Scientist: A lone tryptophan sits on a strand in this site, between a loop and a helical surface bearing tyrosines and arginines. The target is a PadR N-terminal domain-containing transcription regulator from Pseudonocardiales, and the design is a 73-residue minibinder.

Target sequence: MAELEPRNFLQPCLLLLLRERPDHGYELAARLRPMHDGDGDAGGVYRALRGLERQGLVRSEWQTSEVGPARRTYHLTADGVACLDAQAQGLERIHQVLHVFLDRYARVVAADRRFGLEGVGDEPCHDRGDGRDRDGGVRPAYRAGRRAGR

Starting binder: PTIREALREAYREFKRARREYPGDPEVQEAAFDAAFAVLRVLDSGDDAPDVDEHLSLALYLVYFARRVLRARQ

Computed backbone of the complex, before any changes:
């Protein structure tokens, strides 16, 4: 249940997508899905873009379409580029910390296998080396089944 | 009902439509666009300098999205 994603991650994602190319709200919502675990509803995307607009980090204009209704297209401003760069530096630091965390976790798990600490849960020993996992109990969103060795 | 009350109801209508037709890209896009335009009107004050433009766009997109939904019924 614990959330490990940064609290304001939606806004950096939108800045990055607009740095790639200008776009309108529906397409931005679709492009967000691989990067952001929100529900992608129009209200959330609207509020984030409007907040960025009020901060001067994006701007928008009305754009016509040959095949459908005209839409408002969003563009990154120069201030938006600077903000994105600063946020990317912060995310890089988080990534480095996560890397250290995961390396240390992997070493603890390897040490448990070496010293026979793998059966700490309620289950009997599984044997053949494919048995574990669970974890050190860390997997909430993983639904349960987690596992250690192969 | 006031225009803003009608727009709030339209917003709820399009949120429902997106849940009811999750695999229909035409409904998904039209309802998203209409809801998005409605929110910009509701977020604007009555005295905002571009509120009439936002309202015209919202009414157009609401009408378009409703036509798309009627084609499914």

Colleague: Every structure we discuss is computed rather than measured, as is every gain, loss or neutral effect.

Scientist: Each step is compared with the incumbent, the best design so far. What happens with F36V, in the binder's second helix?

Colleague: Phe36 lies against the target's Gly25, Val45, Tyr46, Leu49 and Tyr74. Predicted affinity decreases. No reliable bound structure emerges, but valine is probably too short to fill this hydrophobic patch.

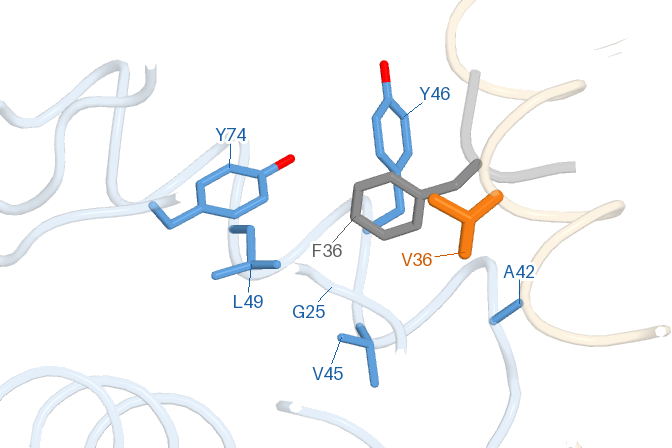
F36V, with the old side chain gray, the new one orange, and target residues including Val45, Tyr46, Leu49 and Tyr74 blue. In every panel, a dashed line is a polar contact in that particular model; the description keeps to bonds found in a majority of the models.

Scientist: And L57A, in the third helix?

Colleague: Leu57 rests on that target tryptophan, Trp62. The substitution is predicted to improve binding and is carried forward. Alanine still touches the ring, so a smaller side chain may let the helix settle more comfortably.

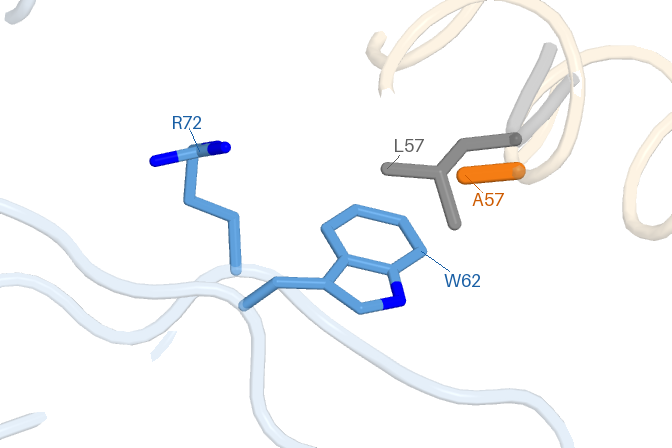
L57A beside target Trp62 and Arg72.

Scientist: What about Q28Y/R40K, both in the second helix?

Colleague: Gln28 grazes target Tyr26. Arg40 contacts the target's Tyr46 and Arg72, forms a salt bridge with Glu53 and hydrogen-bonds to Tyr74, while sitting near the like charges of Arg50 and Arg72. The modelled interaction gets much weaker. The binder's placement becomes uncertain. Lysine may lose arginine's polar bonds while keeping the repulsion, or tyrosine may crowd the edge, but the effects cannot be separated.

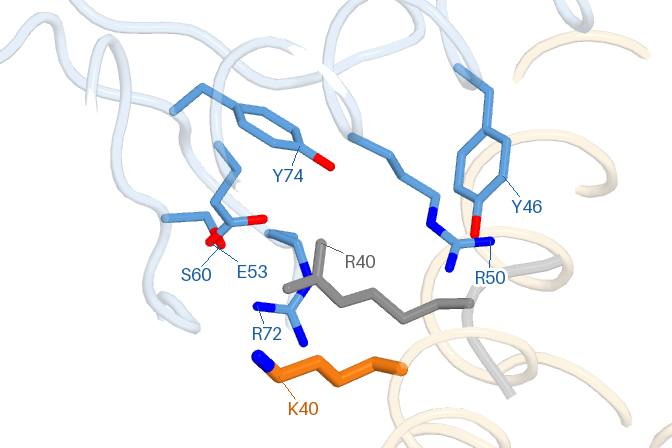
R40K among target Tyr46, Arg50, Glu53, Arg72 and Tyr74.

Scientist: How does D43E fare, further along that helix?

Colleague: Asp43 touches and hydrogen-bonds to target Tyr46, and forms salt bridges with target Arg50 and Arg54. Glutamate is expected to hurt. There is no dependable structure to explain why, though with the charge unchanged, the extra methylene may misplace the carboxylate.

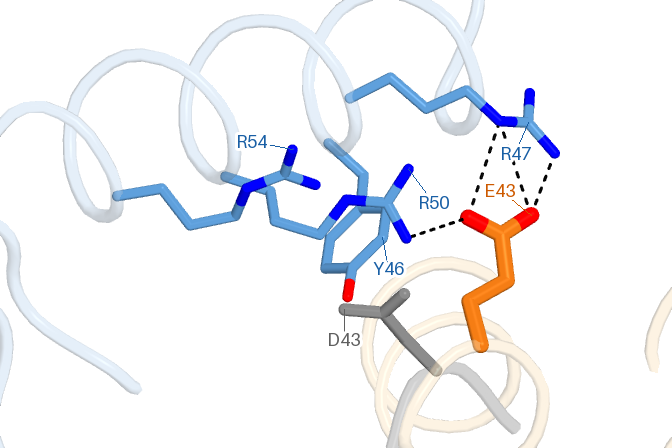
D43E near target Tyr46, Arg50 and Arg54.

Scientist: And A35M/R40F, on the same helix?

Colleague: Ala35 just brushes target Ala42, and Arg40 has the polar contacts and positive neighbours I described. Predicted affinity increases, and both substitutions join the incumbent. Met35 rests against Ala42, while Phe40 meets the target's Tyr46, Arg50, Trp62 and Arg72. Binder Ala37 now touches Trp62, binder His54 hydrogen-bonds to it, and the backbone of binder Leu39 bonds to Tyr46. Relief of charge repulsion is plausible, though neither substitution can take sole credit.

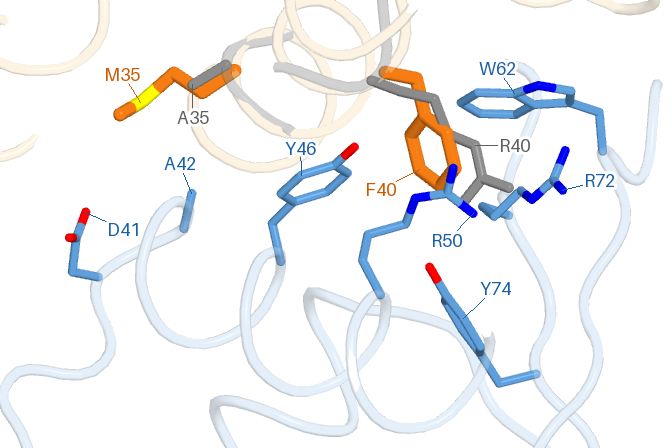
A35M/R40F with target Ala42, Tyr46, Arg50, Trp62 and Arg72.

Scientist: What does A57V do?

Colleague: Ala57 sits on target Trp62. The substitution is predicted to be neutral, so alanine stays. Valine touches both Trp62 and target Ala70, suggesting room for a small branched residue where the longer leucine fits less well.

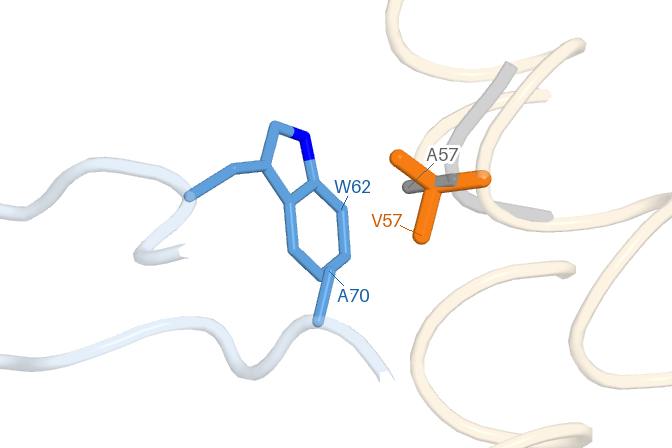
A57V beside target Trp62 and Ala70.

Scientist: Next is L39P/F64L.

Colleague: Leu39, in the second helix, leans on target Tyr46 and bonds to it through the backbone. Phe64, in the third, has no consistent target contact. The pair is predicted to be strongly deleterious, and no trustworthy complex results. Proline lacks the amide hydrogen a helix needs and may distort this one, although F64L could contribute.

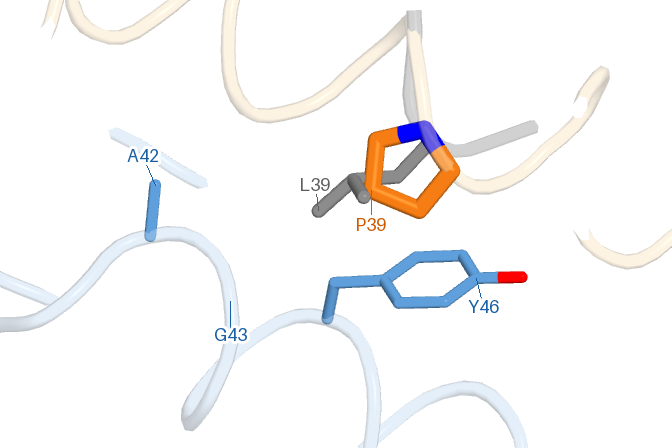
L39P near target Ala42, Gly43 and Tyr46.

Scientist: And L61N, in the third helix?

Colleague: Leu61 touches Pro69 in the target's loop. The modelled interaction gets much stronger, making this the incumbent. Asn61 keeps that contact, reaches target Ala70 and hydrogen-bonds to its backbone. Binder Asp33 and Phe64 also gain contact with Pro69, and Phe64 with target Gly68. A compact amide probably satisfies the exposed backbone while letting the loop lie closer.

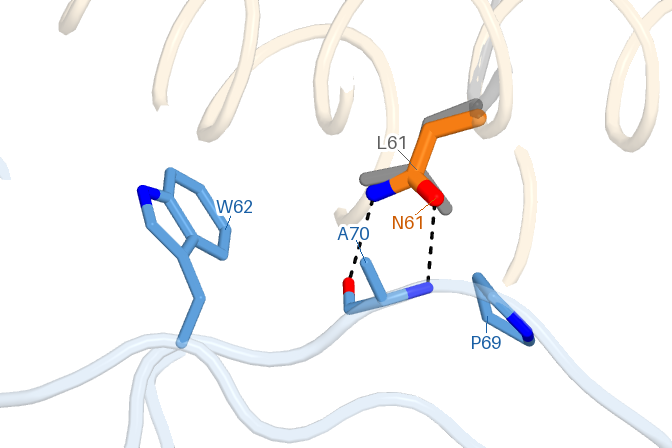
L61N with target Trp62, Pro69 and Ala70.

Scientist: What about F64Y, a turn further along?

Colleague: Phe64 now covers target Gly68 and Pro69. Predicted affinity hardly moves, and the incumbent stands. Tyrosine covers the same residues, so either ring seems adequate, although binder Tyr60 loses its hydrogen bond to the Gly68 backbone.

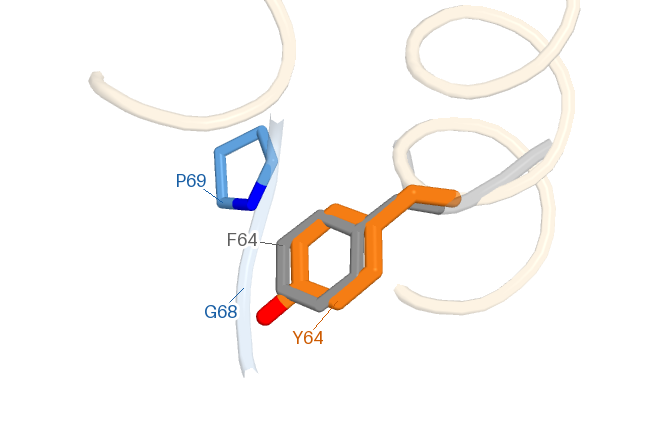
F64Y beside target Gly68 and Pro69.

Scientist: And Y60H, on that same helix?

Colleague: Besides bonding to the target's Gly68 backbone, Tyr60 lies against Pro69. Histidine is expected neither to help nor to hurt, and is not kept. It reproduces both contacts, presumably because it too is a ring that can donate a hydrogen bond.

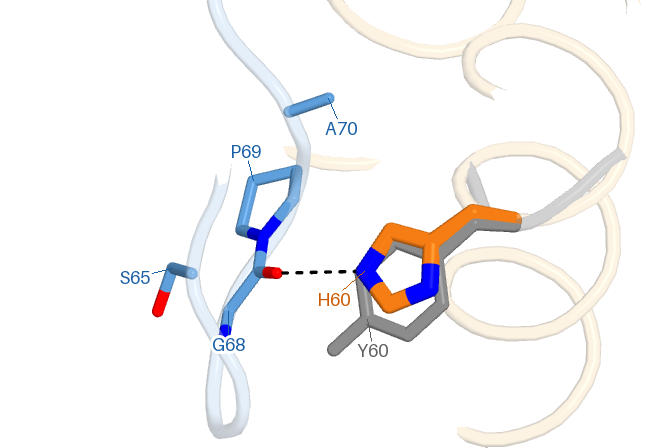
Y60H near target Ser65, Gly68, Pro69 and Ala70.

Scientist: What happens with R18I, in the first helix?

Colleague: Arg18 only skims target Tyr26 and Ala42. The modelled interaction is about as strong as before, so arginine remains. Isoleucine makes no lasting contact, which suggests a peripheral position.

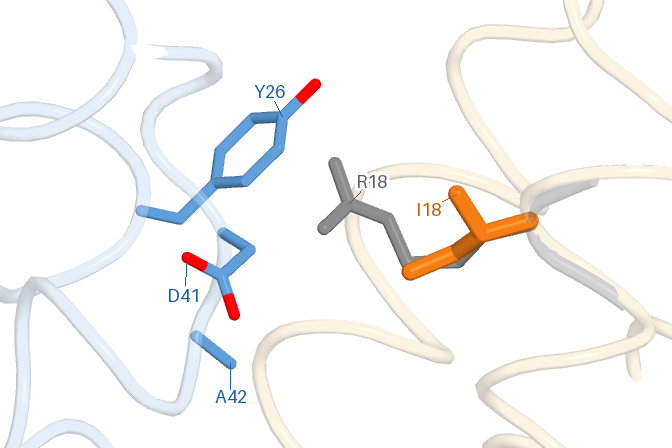
R18I with target Tyr26, Asp41 and Ala42.

Scientist: Back in the second helix, how does F32W do?

Colleague: Phe32 nestles among the target's Gly25, Tyr26, Ala29, Ala42 and Val45. Tryptophan is predicted to be neutral and is left out. It keeps those neighbours, adds target Asp41 and hydrogen-bonds to the backbone of target Gly40. However, binder Phe36 loses Gly25 and binder Glu53 loses target Trp62, so gains and losses may cancel.

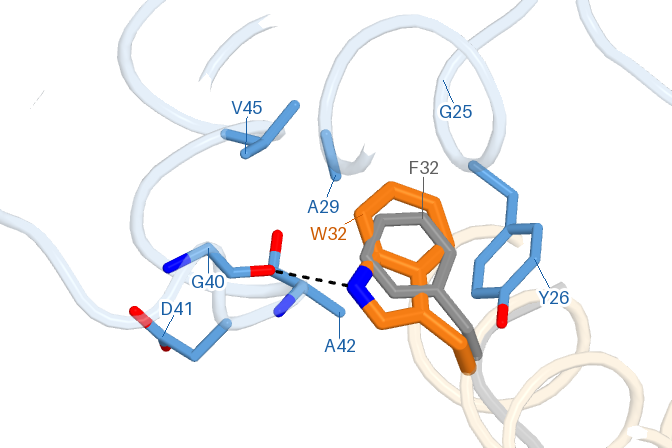
F32W among target Gly25, Tyr26, Ala29, Gly40, Asp41, Ala42 and Val45.

Scientist: Then comes F40G/Y63R.

Colleague: In the incumbent, Phe40 contacts target Tyr46, Trp62 and Arg72, while Tyr63, in the third helix, has no regular partner on the target. Predicted affinity is essentially unchanged, and neither is adopted. Gly40 scarcely reaches Tyr46, and Arg63 stays unengaged. Other contacts shuffle: for example, binder Ala37 and His54 lose their interactions with Trp62, while binder Glu53 gains a hydrogen bond to it. This hints that removing arginine from position 40 matters more than adding a ring, though paired substitutions cannot prove it.

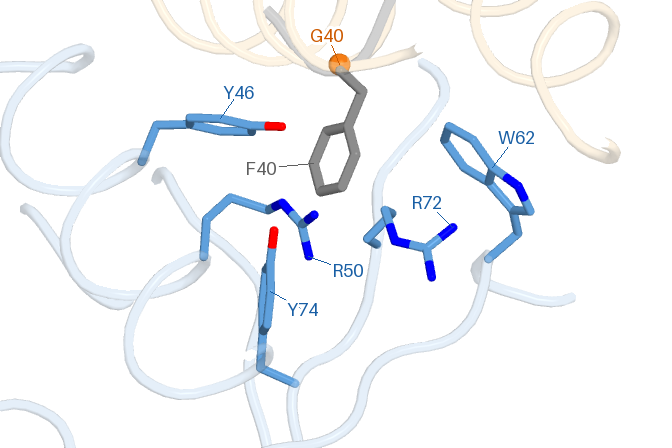
F40G near target Tyr46, Trp62 and Arg72.

Scientist: What about E29W, in the second helix?

Colleague: Glu29 touches target Tyr26 and forms a salt bridge with target Arg71. The predicted effect is neutral, so glutamate stays. Tryptophan spans Tyr26 and target Pro69, binder Asp33 gains packing against Arg71, and binder Phe32 loses target Val45. New packing may compensate for the missing salt bridge.

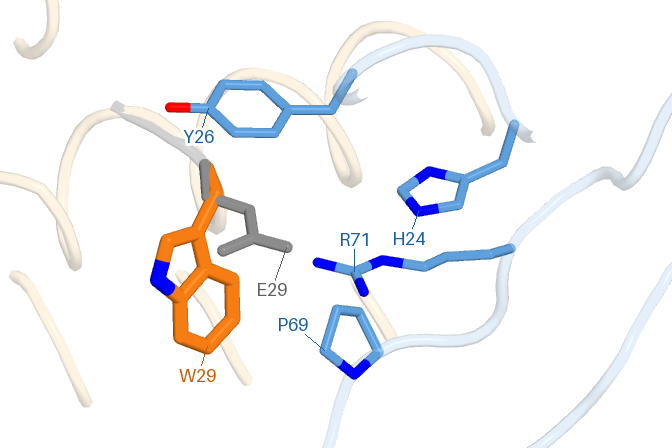
E29W with target Tyr26, Pro69 and Arg71.

Scientist: And F32Y?

Colleague: Phe32 occupies that patch between target Tyr26 and Val45. Modelled binding holds level, and phenylalanine is retained. Like tryptophan, tyrosine reaches target Asp41 and bonds to the Gly40 backbone. It loses Val45, however, and binder Tyr60 loses its bond to target Gly68. The patch apparently accepts any of these three aromatics.

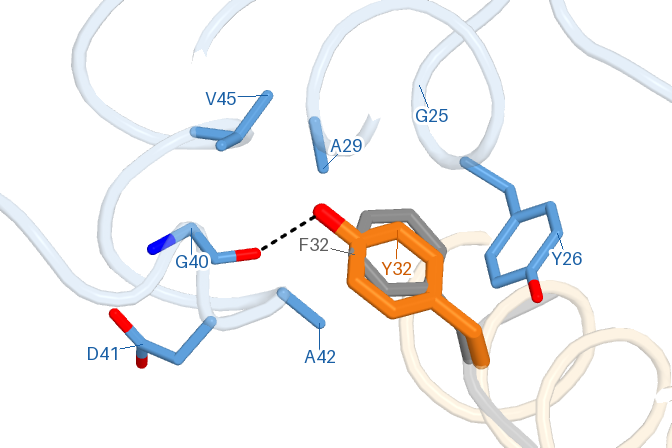
F32Y among target Tyr26, Ala29, Gly40, Asp41, Ala42 and Val45.

Scientist: How does Y60I compare?

Colleague: Tyr60 holds the target loop at Gly68 and Pro69. Little change in affinity is predicted, and the incumbent stands. Isoleucine makes no hydrogen bond and only brushes target Gly68, Pro69 and Ala70, so tyrosine's contacts seem dispensable.

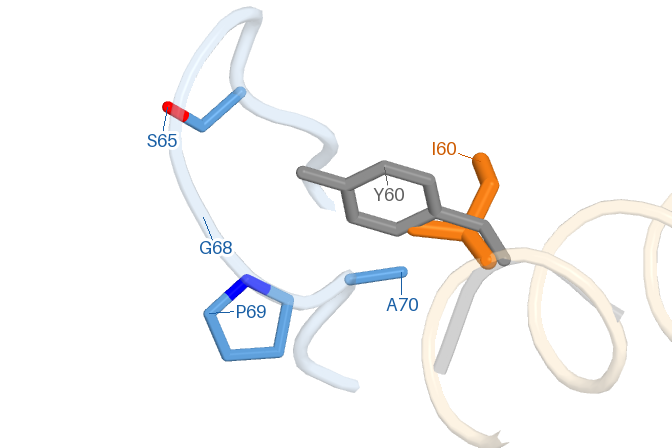
Y60I beside target Gly68, Pro69 and Ala70.

Scientist: What does D43Y do?

Colleague: Asp43 still bonds to target Tyr46 and pairs with target Arg50 and Arg54. Tyrosine is predicted to be neutral and is not carried forward. It lies against Tyr46 and Arg50, and its backbone hydrogen-bonds to Arg50. Binder Phe32 loses target Val45, and binder Tyr60 its bond to the loop. Ring packing may replace the salt bridges, so negative charge appears optional. Glutamate, tried on an earlier incumbent, has no ring to offer.

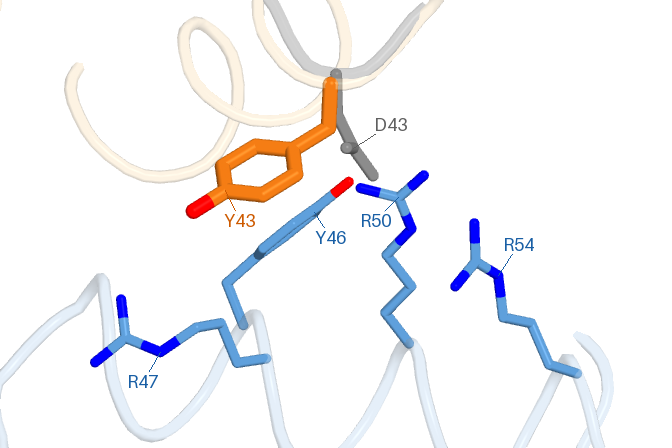
D43Y near target Tyr46, Arg50 and Arg54.

Scientist: And M35V?

Colleague: Met35 contacts target Ala42. The modelled interaction gets neither stronger nor weaker, so methionine stays. Valine reaches the same residue, suggesting that a modest hydrophobic side chain suffices.

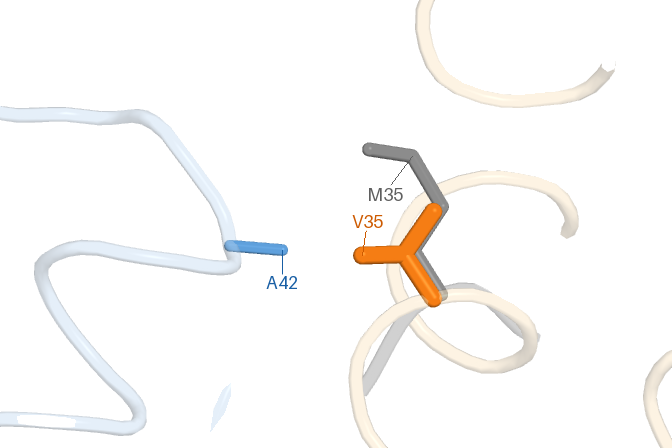
M35V beside target Ala42.

Scientist: What about N61W?

Colleague: Asn61 fits against target Pro69 and Ala70, bonding to the latter's backbone. Predicted affinity decreases sharply, and asparagine remains. Tryptophan also makes that bond and touches Pro69 and target Arg71, but binder Asp33, Phe36 and Ala37 lose target Pro69, Leu49 and Trp62, respectively. Its bulk probably shifts the second helix, so the hydrogen bond alone seems insufficient.

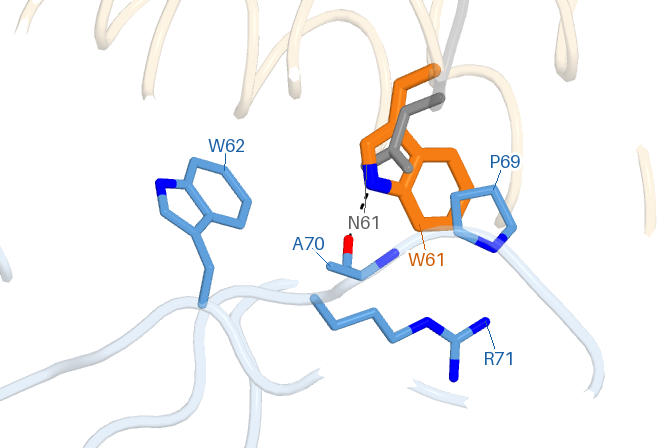
N61W with target Trp62, Pro69, Ala70 and Arg71.

Scientist: Which design comes out best overall?

Colleague: The one carrying A35M/R40F/L57A/N61, meaning A35M/R40F/L57A/L61N relative to the start. Its predicted binding is far better than the starting design's, and its interface is modelled with confidence.

Final binder: PTIREALREAYREFKRARREYPGDPEVQEAAFDAMFAVLFVLDSGDDAPDVDEHLSAALYNVYFARRVLRARQ

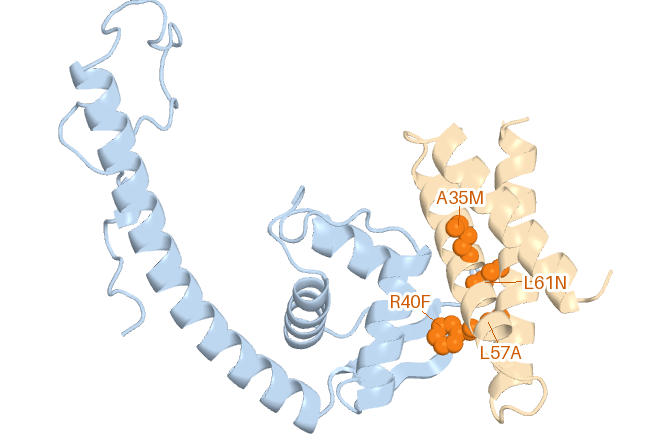
The whole final complex, with the target pale blue, the binder pale orange, and side chains that differ from the start as orange spheres.

Scientist: So what does this target want from a binder?

Colleague: The predictions favor a second helix that lays hydrophobic side chains across the target's helices: phenylalanine at 36, an aromatic at 32, and methionine or valine at 35. Around target Tyr46 and the nearby arginines, they favor keeping binder Leu39, with an uncharged residue at 40 and aspartate or tyrosine at 43.

On the third helix, they favor alanine or valine at 57 against target Trp62, and especially a compact asparagine at 61 to bond with the backbone of target Ala70. Binder positions 18, 29 and 60 tolerate the alternatives tried, and 64 accepts phenylalanine or tyrosine.

They argue against valine at 36, glutamate at 43 and bulk at 57 or 61. Proline at 39 and positive charge at 40 also look worth avoiding, though that evidence comes only from paired substitutions.